# Editing a nanobody against a MaoC family dehydratase

The surface covered by the binder consisted largely of loops, bordered by short stretches of helix and strand, and it mixed hydrophobic side chains with polar and charged ones. It belonged to a MaoC family dehydratase from Nitrospinaceae, of which the sequence may represent one domain. The binder was a 117-residue nanobody, numbered sequentially rather than by an antibody scheme. All structures and binding outcomes were computed, and none was measured.

Target sequence: MPKFKEIQIGDSASIERVICLKDIETFSNLTGDKNPLHVDQSFAEKSKFGSRVAHGMLTSSFISTLIGVTLPGEGSIITNISLDFRKPVFIDDSLRTTIEVTKKIDLSKQVHFKIKICNQHSEVVISGIVKAICRE

Starting nanobody: QVQLQESGGGLVQPGGSLRLSCAASGFAISKYEMRWYRQAPGEEREFVAFIYARGGRTNYADSVKGRFTISRDNGKNTLYLQMNSLKPEDTAVYFCVARIGAMEFSWGQGTQVTVSS

Predicted starting complex, target first:
Amino acid sequence: MPKFKEIQIGDSASIERVICLKDIETFSNLTGDKNPLHVDQSFAEKSKFGSRVAHGMLTSSFISTLIGVTLPGEGSIITNISLDFRKPVFIDDSLRTTIEVTKKIDLSKQVHFKIKICNQHSEVVISGIVKAICRE
Amino acid sequence: QVQLQESGGGLVQPGGSLRLSCAASGFAISKYEMRWYRQAPGEEREFVAFIYARGGRTNYADSVKGRFTISRDNGKNTLYLQMNSLKPEDTAVYFCVARIGAMEFSWGQGTQVTVSS
């Protein structure tokens, strides 16, 4: 786990996750987000998607894993997330989430990251920025 | 060059069975969500069934549940639709479909299924 002074612009981390049906069910039950596009197969079949799509908040959640576990890691605090949801994510899609350091602010120990989440077809499904404060 | 070619359609009596095949080329069907759609004369295309890329999990339209079975043979790179207990309402052109991007689909040419006494 790098300390703030060890973090450099251009540093990156990534994580891969398959979004399975169980993840969607668990997220729906945990959060109460039961939008039929996510949980009702008959409803989703009639939509432009043709099948259920994952919650955008679920598919973006692995940003928090990277920030809190890897870069900056333990003790970091996310202060801002700004995301564009560009494409839907379906059950059993494989997502690669990448964060890359774009800016450091020494006084507040704040790090800014650009975010890219890509599916198995190499399409960007989510992009954006996250800001976090390092432990030390 | 993604290509999908359906076969196995034809004329069948009510209560009969047919097995549709969809031979795929230019990609491995094991890596993609595969679907069947159908279109009756004067109607919009409607969902029939799909099979997920991973785990072999399937879903069906309510109108075909219990009668139709989607499956694939990855070794032959072929998708199947076993249709049992056919009804006149199942008369349609059946299309094999691959989801090759988040909102990008490759369609076959279709095969006619006619259920008539």

Each candidate carried one binder edit and was compared with the running best, initially the starting nanobody. An edit was carried forward only where stated.

## E33A

The E33A variant was predicted to be strongly detrimental to binding. In CDR1, E33 had only grazed target S51, yet with alanine the nanobody could not be placed reliably. So light a contact did not explain the loss, although the glutamate may have helped to position its neighbours.

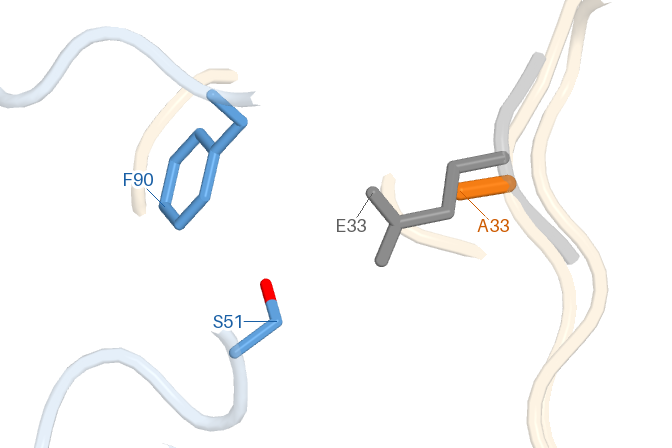
E33A is shown near target S51 and F90, with the old side chain in gray, the new one in orange and target residues in blue. These views use one predicted model apiece and draw its polar contacts as dashes; a bond that most other predictions lack is treated as absent in the text.

## R99Y

R99Y merited a look because it greatly impaired predicted binding. The CDR3 arginine had rested against target F90 and formed a salt bridge with target D93, whereas the candidate had no dependable binding mode. Tyrosine offered a packing surface but no positive charge, which suggested that the ion pair mattered.

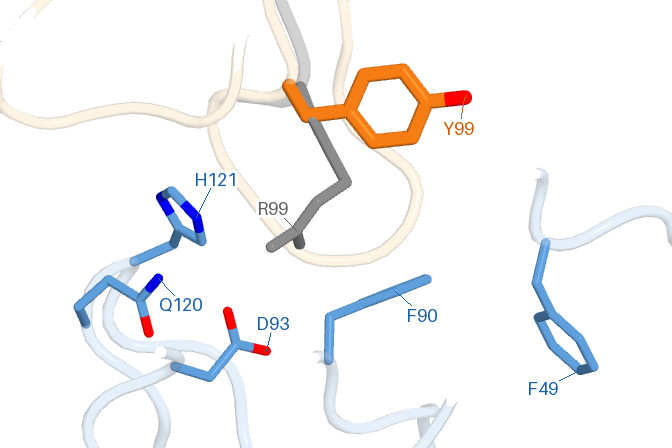
R99Y is overlaid on the earlier pose, near target F49, F90 and D93.

## A53L

The outcome of A53L was a gain in predicted binding, and this candidate became the running best. In CDR2, alanine had made no lasting contact, while leucine reached D92 on a target strand. The added packing presumably outweighed the contact that binder F50 lost with target Q41.

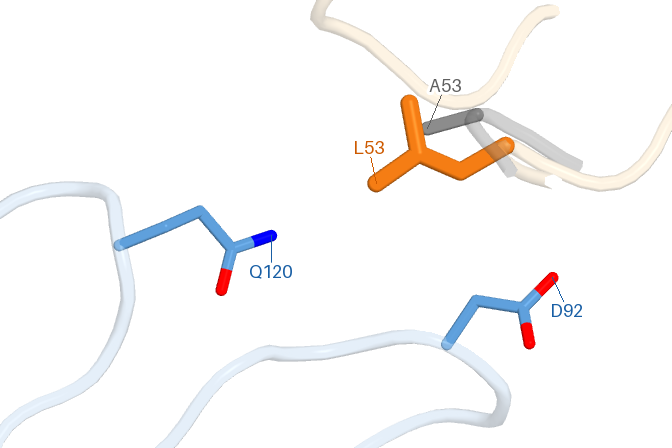
A53L is shown with target D92 and Q120.

## R35P

Modelling judged R35P highly detrimental. In CDR1, R35 had hydrogen-bonded to the backbone of target F49 and lain against target G50, but the proline variant yielded no trustworthy complex. Proline could not donate that bond and may also have distorted the nanobody's backbone.

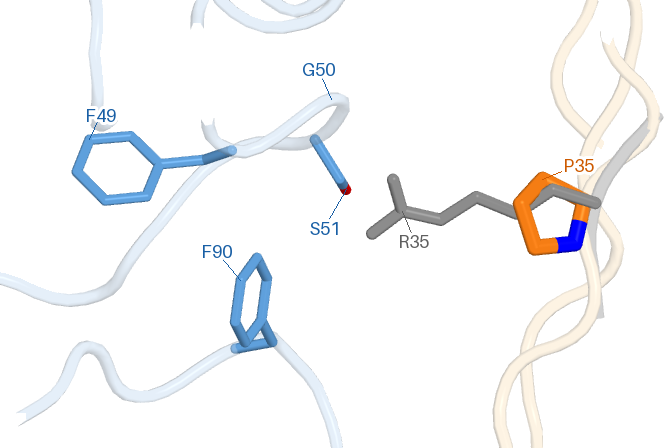
R35P is overlaid on the earlier pose, beside target F49, G50 and S51.

## Y32L

Y32L was of interest because it left predicted binding about the same. The CDR1 tyrosine had leaned on target H121, which leucine only brushed. Close aromatic packing therefore seemed dispensable here.

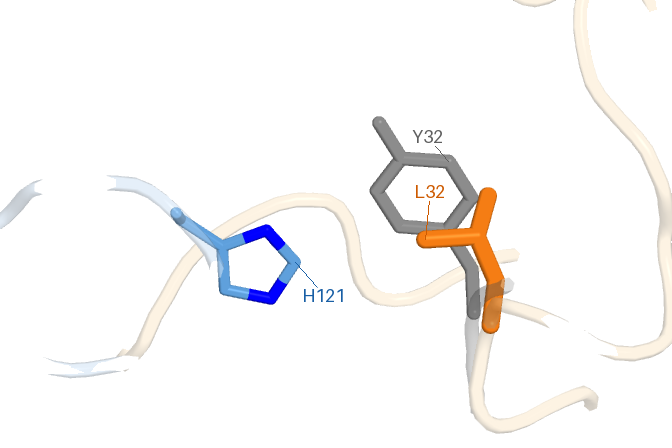
Y32L is shown beside target H121.

## F50H

F50H brought a gain in predicted binding and joined A53L in the running best. In CDR2, phenylalanine had made only glancing contact with target S51, and histidine lightly touched both S51 and target Q41. A smaller, polar ring plausibly suited these polar neighbours, though the contacts changed too little to establish a cause.

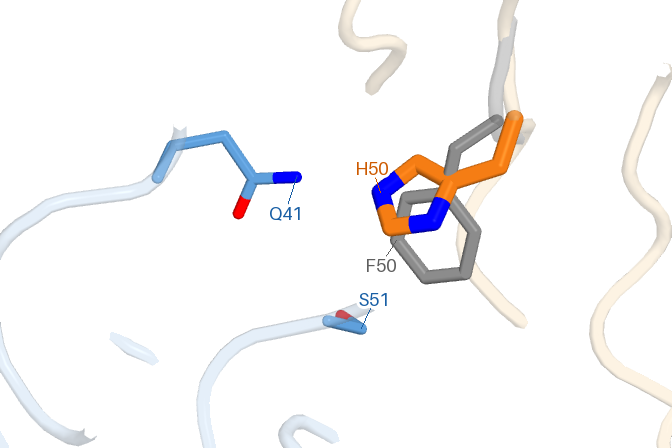
F50H is shown with target Q41 and S51.

## R35Y

The R35Y variant was computed to be strongly detrimental. Tyrosine merely skimmed target G50 and S51, without arginine's hydrogen bond to the backbone of target F49. Binder Y52 also lost a hydrogen bond to target R52. Together with R35P, this suggested that the target loop needed arginine's long, flexible hydrogen-bond donor.

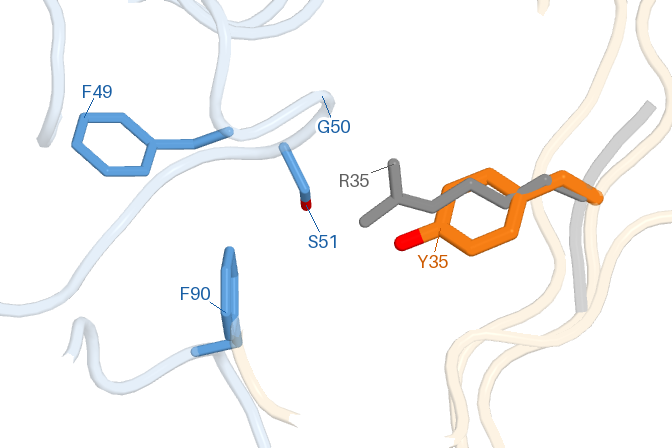
R35Y is shown beside target F49, G50 and S51.

## I100V

I100V deserved attention because it hardly moved predicted binding. This CDR3 residue hydrogen-bonded to target H121 through its backbone, and valine did likewise. Shortening the side chain probably cost little because the contact did not involve it.

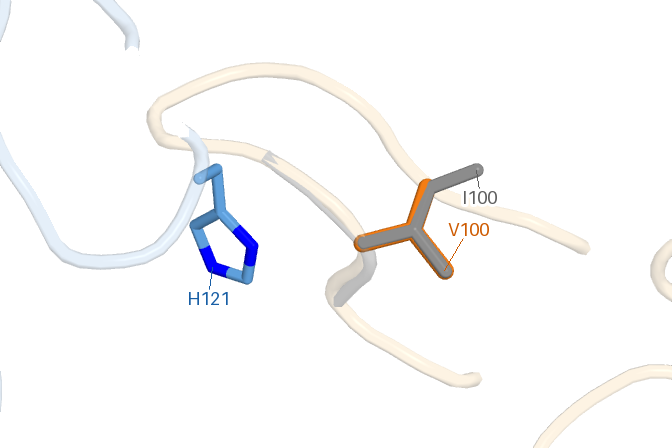
I100V is shown beside target H121.

## G101S

The outcome of G101S was a loss of predicted binding. The CDR3 glycine had only just reached target H121 and E123, whereas serine pressed against the former and hydrogen-bonded to the latter. Binder R57 also gained contact with target L21, and binder E104 no longer lay close to the like charge of E123. These apparently favourable changes did not explain the loss; the loop may have relied on glycine's small size or conformational freedom.

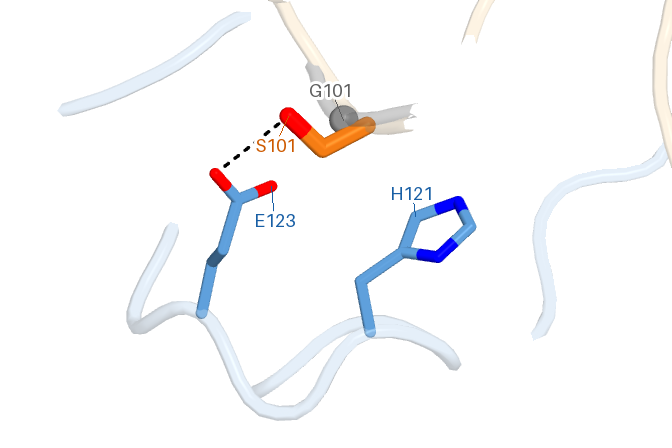
G101S is shown with target H121 and E123.

## N59L

N59L was assessed as detrimental to predicted binding. Both asparagine and leucine at this CDR2 position lay against Q41 on a target helix, so the contacts gave no clear reason. An amide may simply have suited the polar surroundings better than a hydrocarbon.

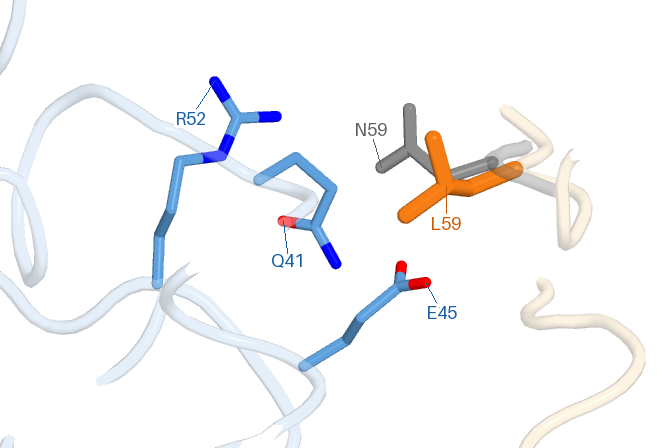
N59L is shown with target Q41, E45 and R52.

## R99Y with L53 and H50

R99Y, now made in the design carrying L53 and H50, again sharply impaired predicted binding. Where arginine had engaged target F90 and D93, tyrosine gave no reliable pose. The CDR2 edits had apparently not relieved the dependence on this arginine.

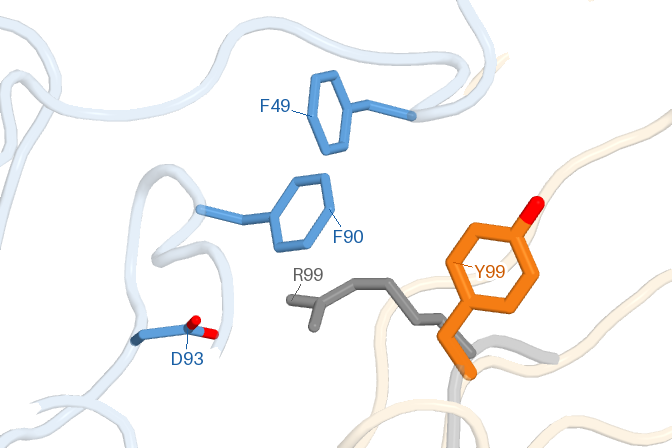
R99Y is overlaid on the preceding design's pose, near target F49, F90 and D93.

## Y32F

The outcome of Y32F was no real change in predicted binding. Phenylalanine lay against target H121 as tyrosine had. The hydroxyl thus appeared unnecessary, consistent with the tolerance of leucine here.

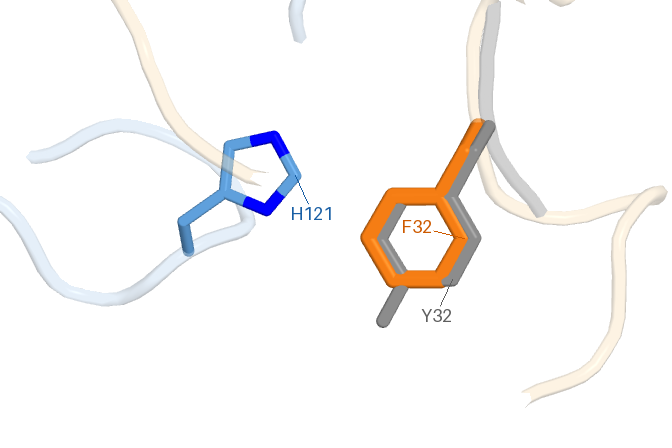
Y32F is shown beside target H121.

## M103A

The M103A variant was predicted to be severely detrimental. The CDR3 methionine had nestled against target F49 and P88, while alanine kept no persistent contact. A long, flexible, nonpolar side chain probably filled this hydrophobic patch between target loops in a way that a methyl group could not.

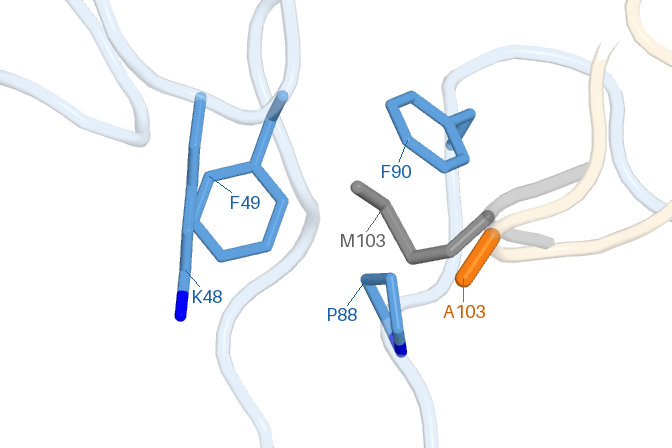
M103A is shown with target K48, F49, P88 and F90.

## I100Y

I100Y was worth examining because it impaired predicted binding. Tyrosine retained isoleucine's backbone hydrogen bond to target H121, so that contact did not account for the decline. Given that valine was tolerated, the bulky ring may have been harder to accommodate in CDR3.

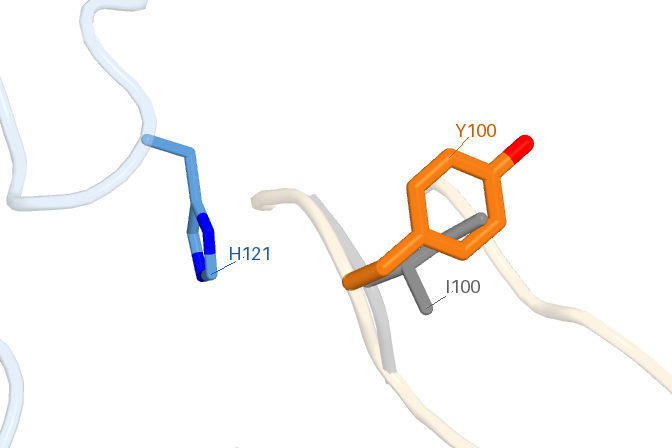
I100Y is shown beside target H121.

## R99M

R99M resulted in a large loss of predicted binding. The contacts of arginine with target F90 and D93 gave way to an uncertain pose. Methionine preserved a long, flexible chain but, like tyrosine, lacked a charge, strengthening the inference that the salt bridge was needed.

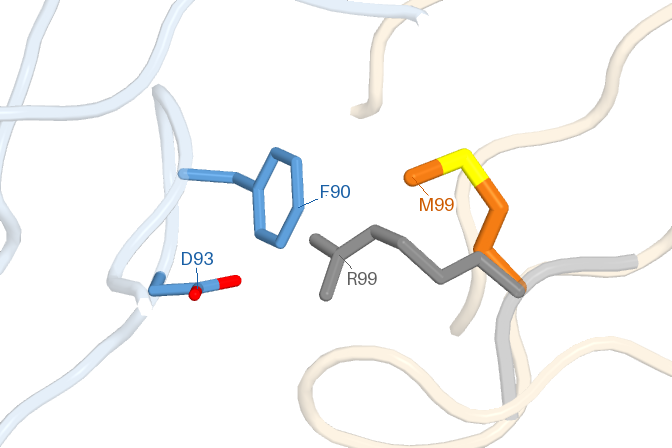
R99M is overlaid on the earlier pose, near target F90 and D93.

## I100L

Modelling found I100L inconsequential. Leucine maintained the backbone hydrogen bond to target H121. The position seemed to accept aliphatic side chains of moderate size regardless of their branching.

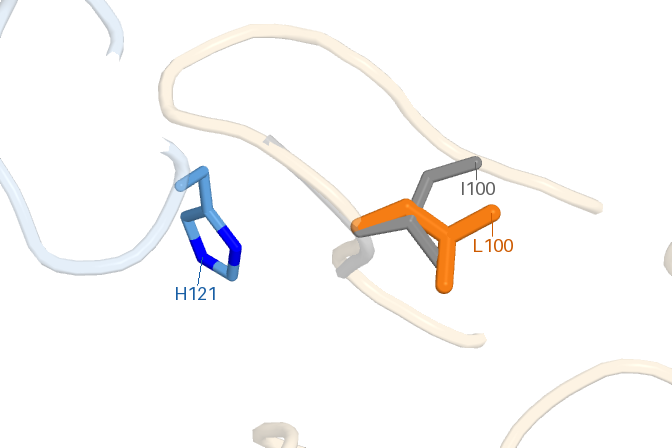
I100L is shown beside target H121.

## G101D

G101D was notable because it greatly weakened predicted binding. Glycine had sat lightly against target H121 and E123, and with aspartate no credible complex emerged. Serine had already suggested that a side chain was unwelcome, and a negative charge near target E123 probably added repulsion.

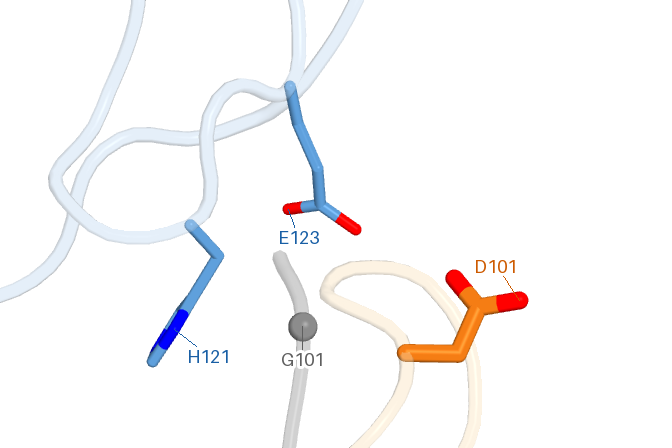
G101D is shown with target H121 and E123.

## L53P

The outcome of L53P was a gain in predicted binding, and the candidate became the running best. Proline kept leucine's packing against target D92. Binder E33, R35 and H50 each gained a hydrogen bond to target S51, while binder Y52 lost its bond to target R52. Proline may have stiffened CDR2 in a shape that seated the nanobody better against the S51 loop.

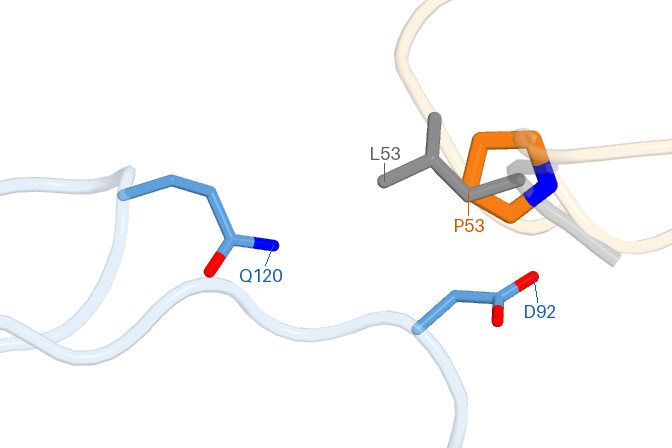
L53P is shown with target D92 and Q120.

## The resulting design

The best design overall differed from the start by F50H and A53P, the latter reached by way of leucine. It was predicted to bind far better than the starting nanobody, and its interface was modelled with confidence.

Final nanobody: QVQLQESGGGLVQPGGSLRLSCAASGFAISKYEMRWYRQAPGEEREFVAHIYPRGGRTNYADSVKGRFTISRDNGKNTLYLQMNSLKPEDTAVYFCVARIGAMEFSWGQGTQVTVSS

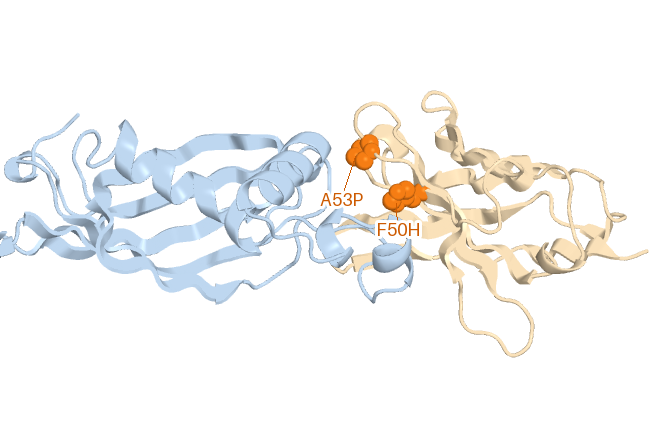
The final complex is shown with the target in pale blue, the binder in pale orange and the side chains that differ from the start as orange spheres.

## What the target wanted from a binder

The predictions favoured keeping the binder residues whose replacement was most costly: a positively charged arginine at 99 for target F90 and D93, a long hydrophobic methionine at 103 for target F49 and P88, and arginine at 35 and glutamate at 33 for the target loop from F49 to S51. They also favoured a polar histidine at binder position 50, facing target S51, and a side chain at 53 that reached target D92, with proline preferred to leucine and leucine to alanine.

Binder position 32 accepted tyrosine, phenylalanine or leucine, and position 100, which bonded through its backbone, accepted isoleucine, valine or leucine. The predictions argued against tyrosine at 100, leucine in place of asparagine at 59, and uncharged replacements at 99. They likewise disfavoured adding a side chain to glycine 101, especially an acidic one near target E123.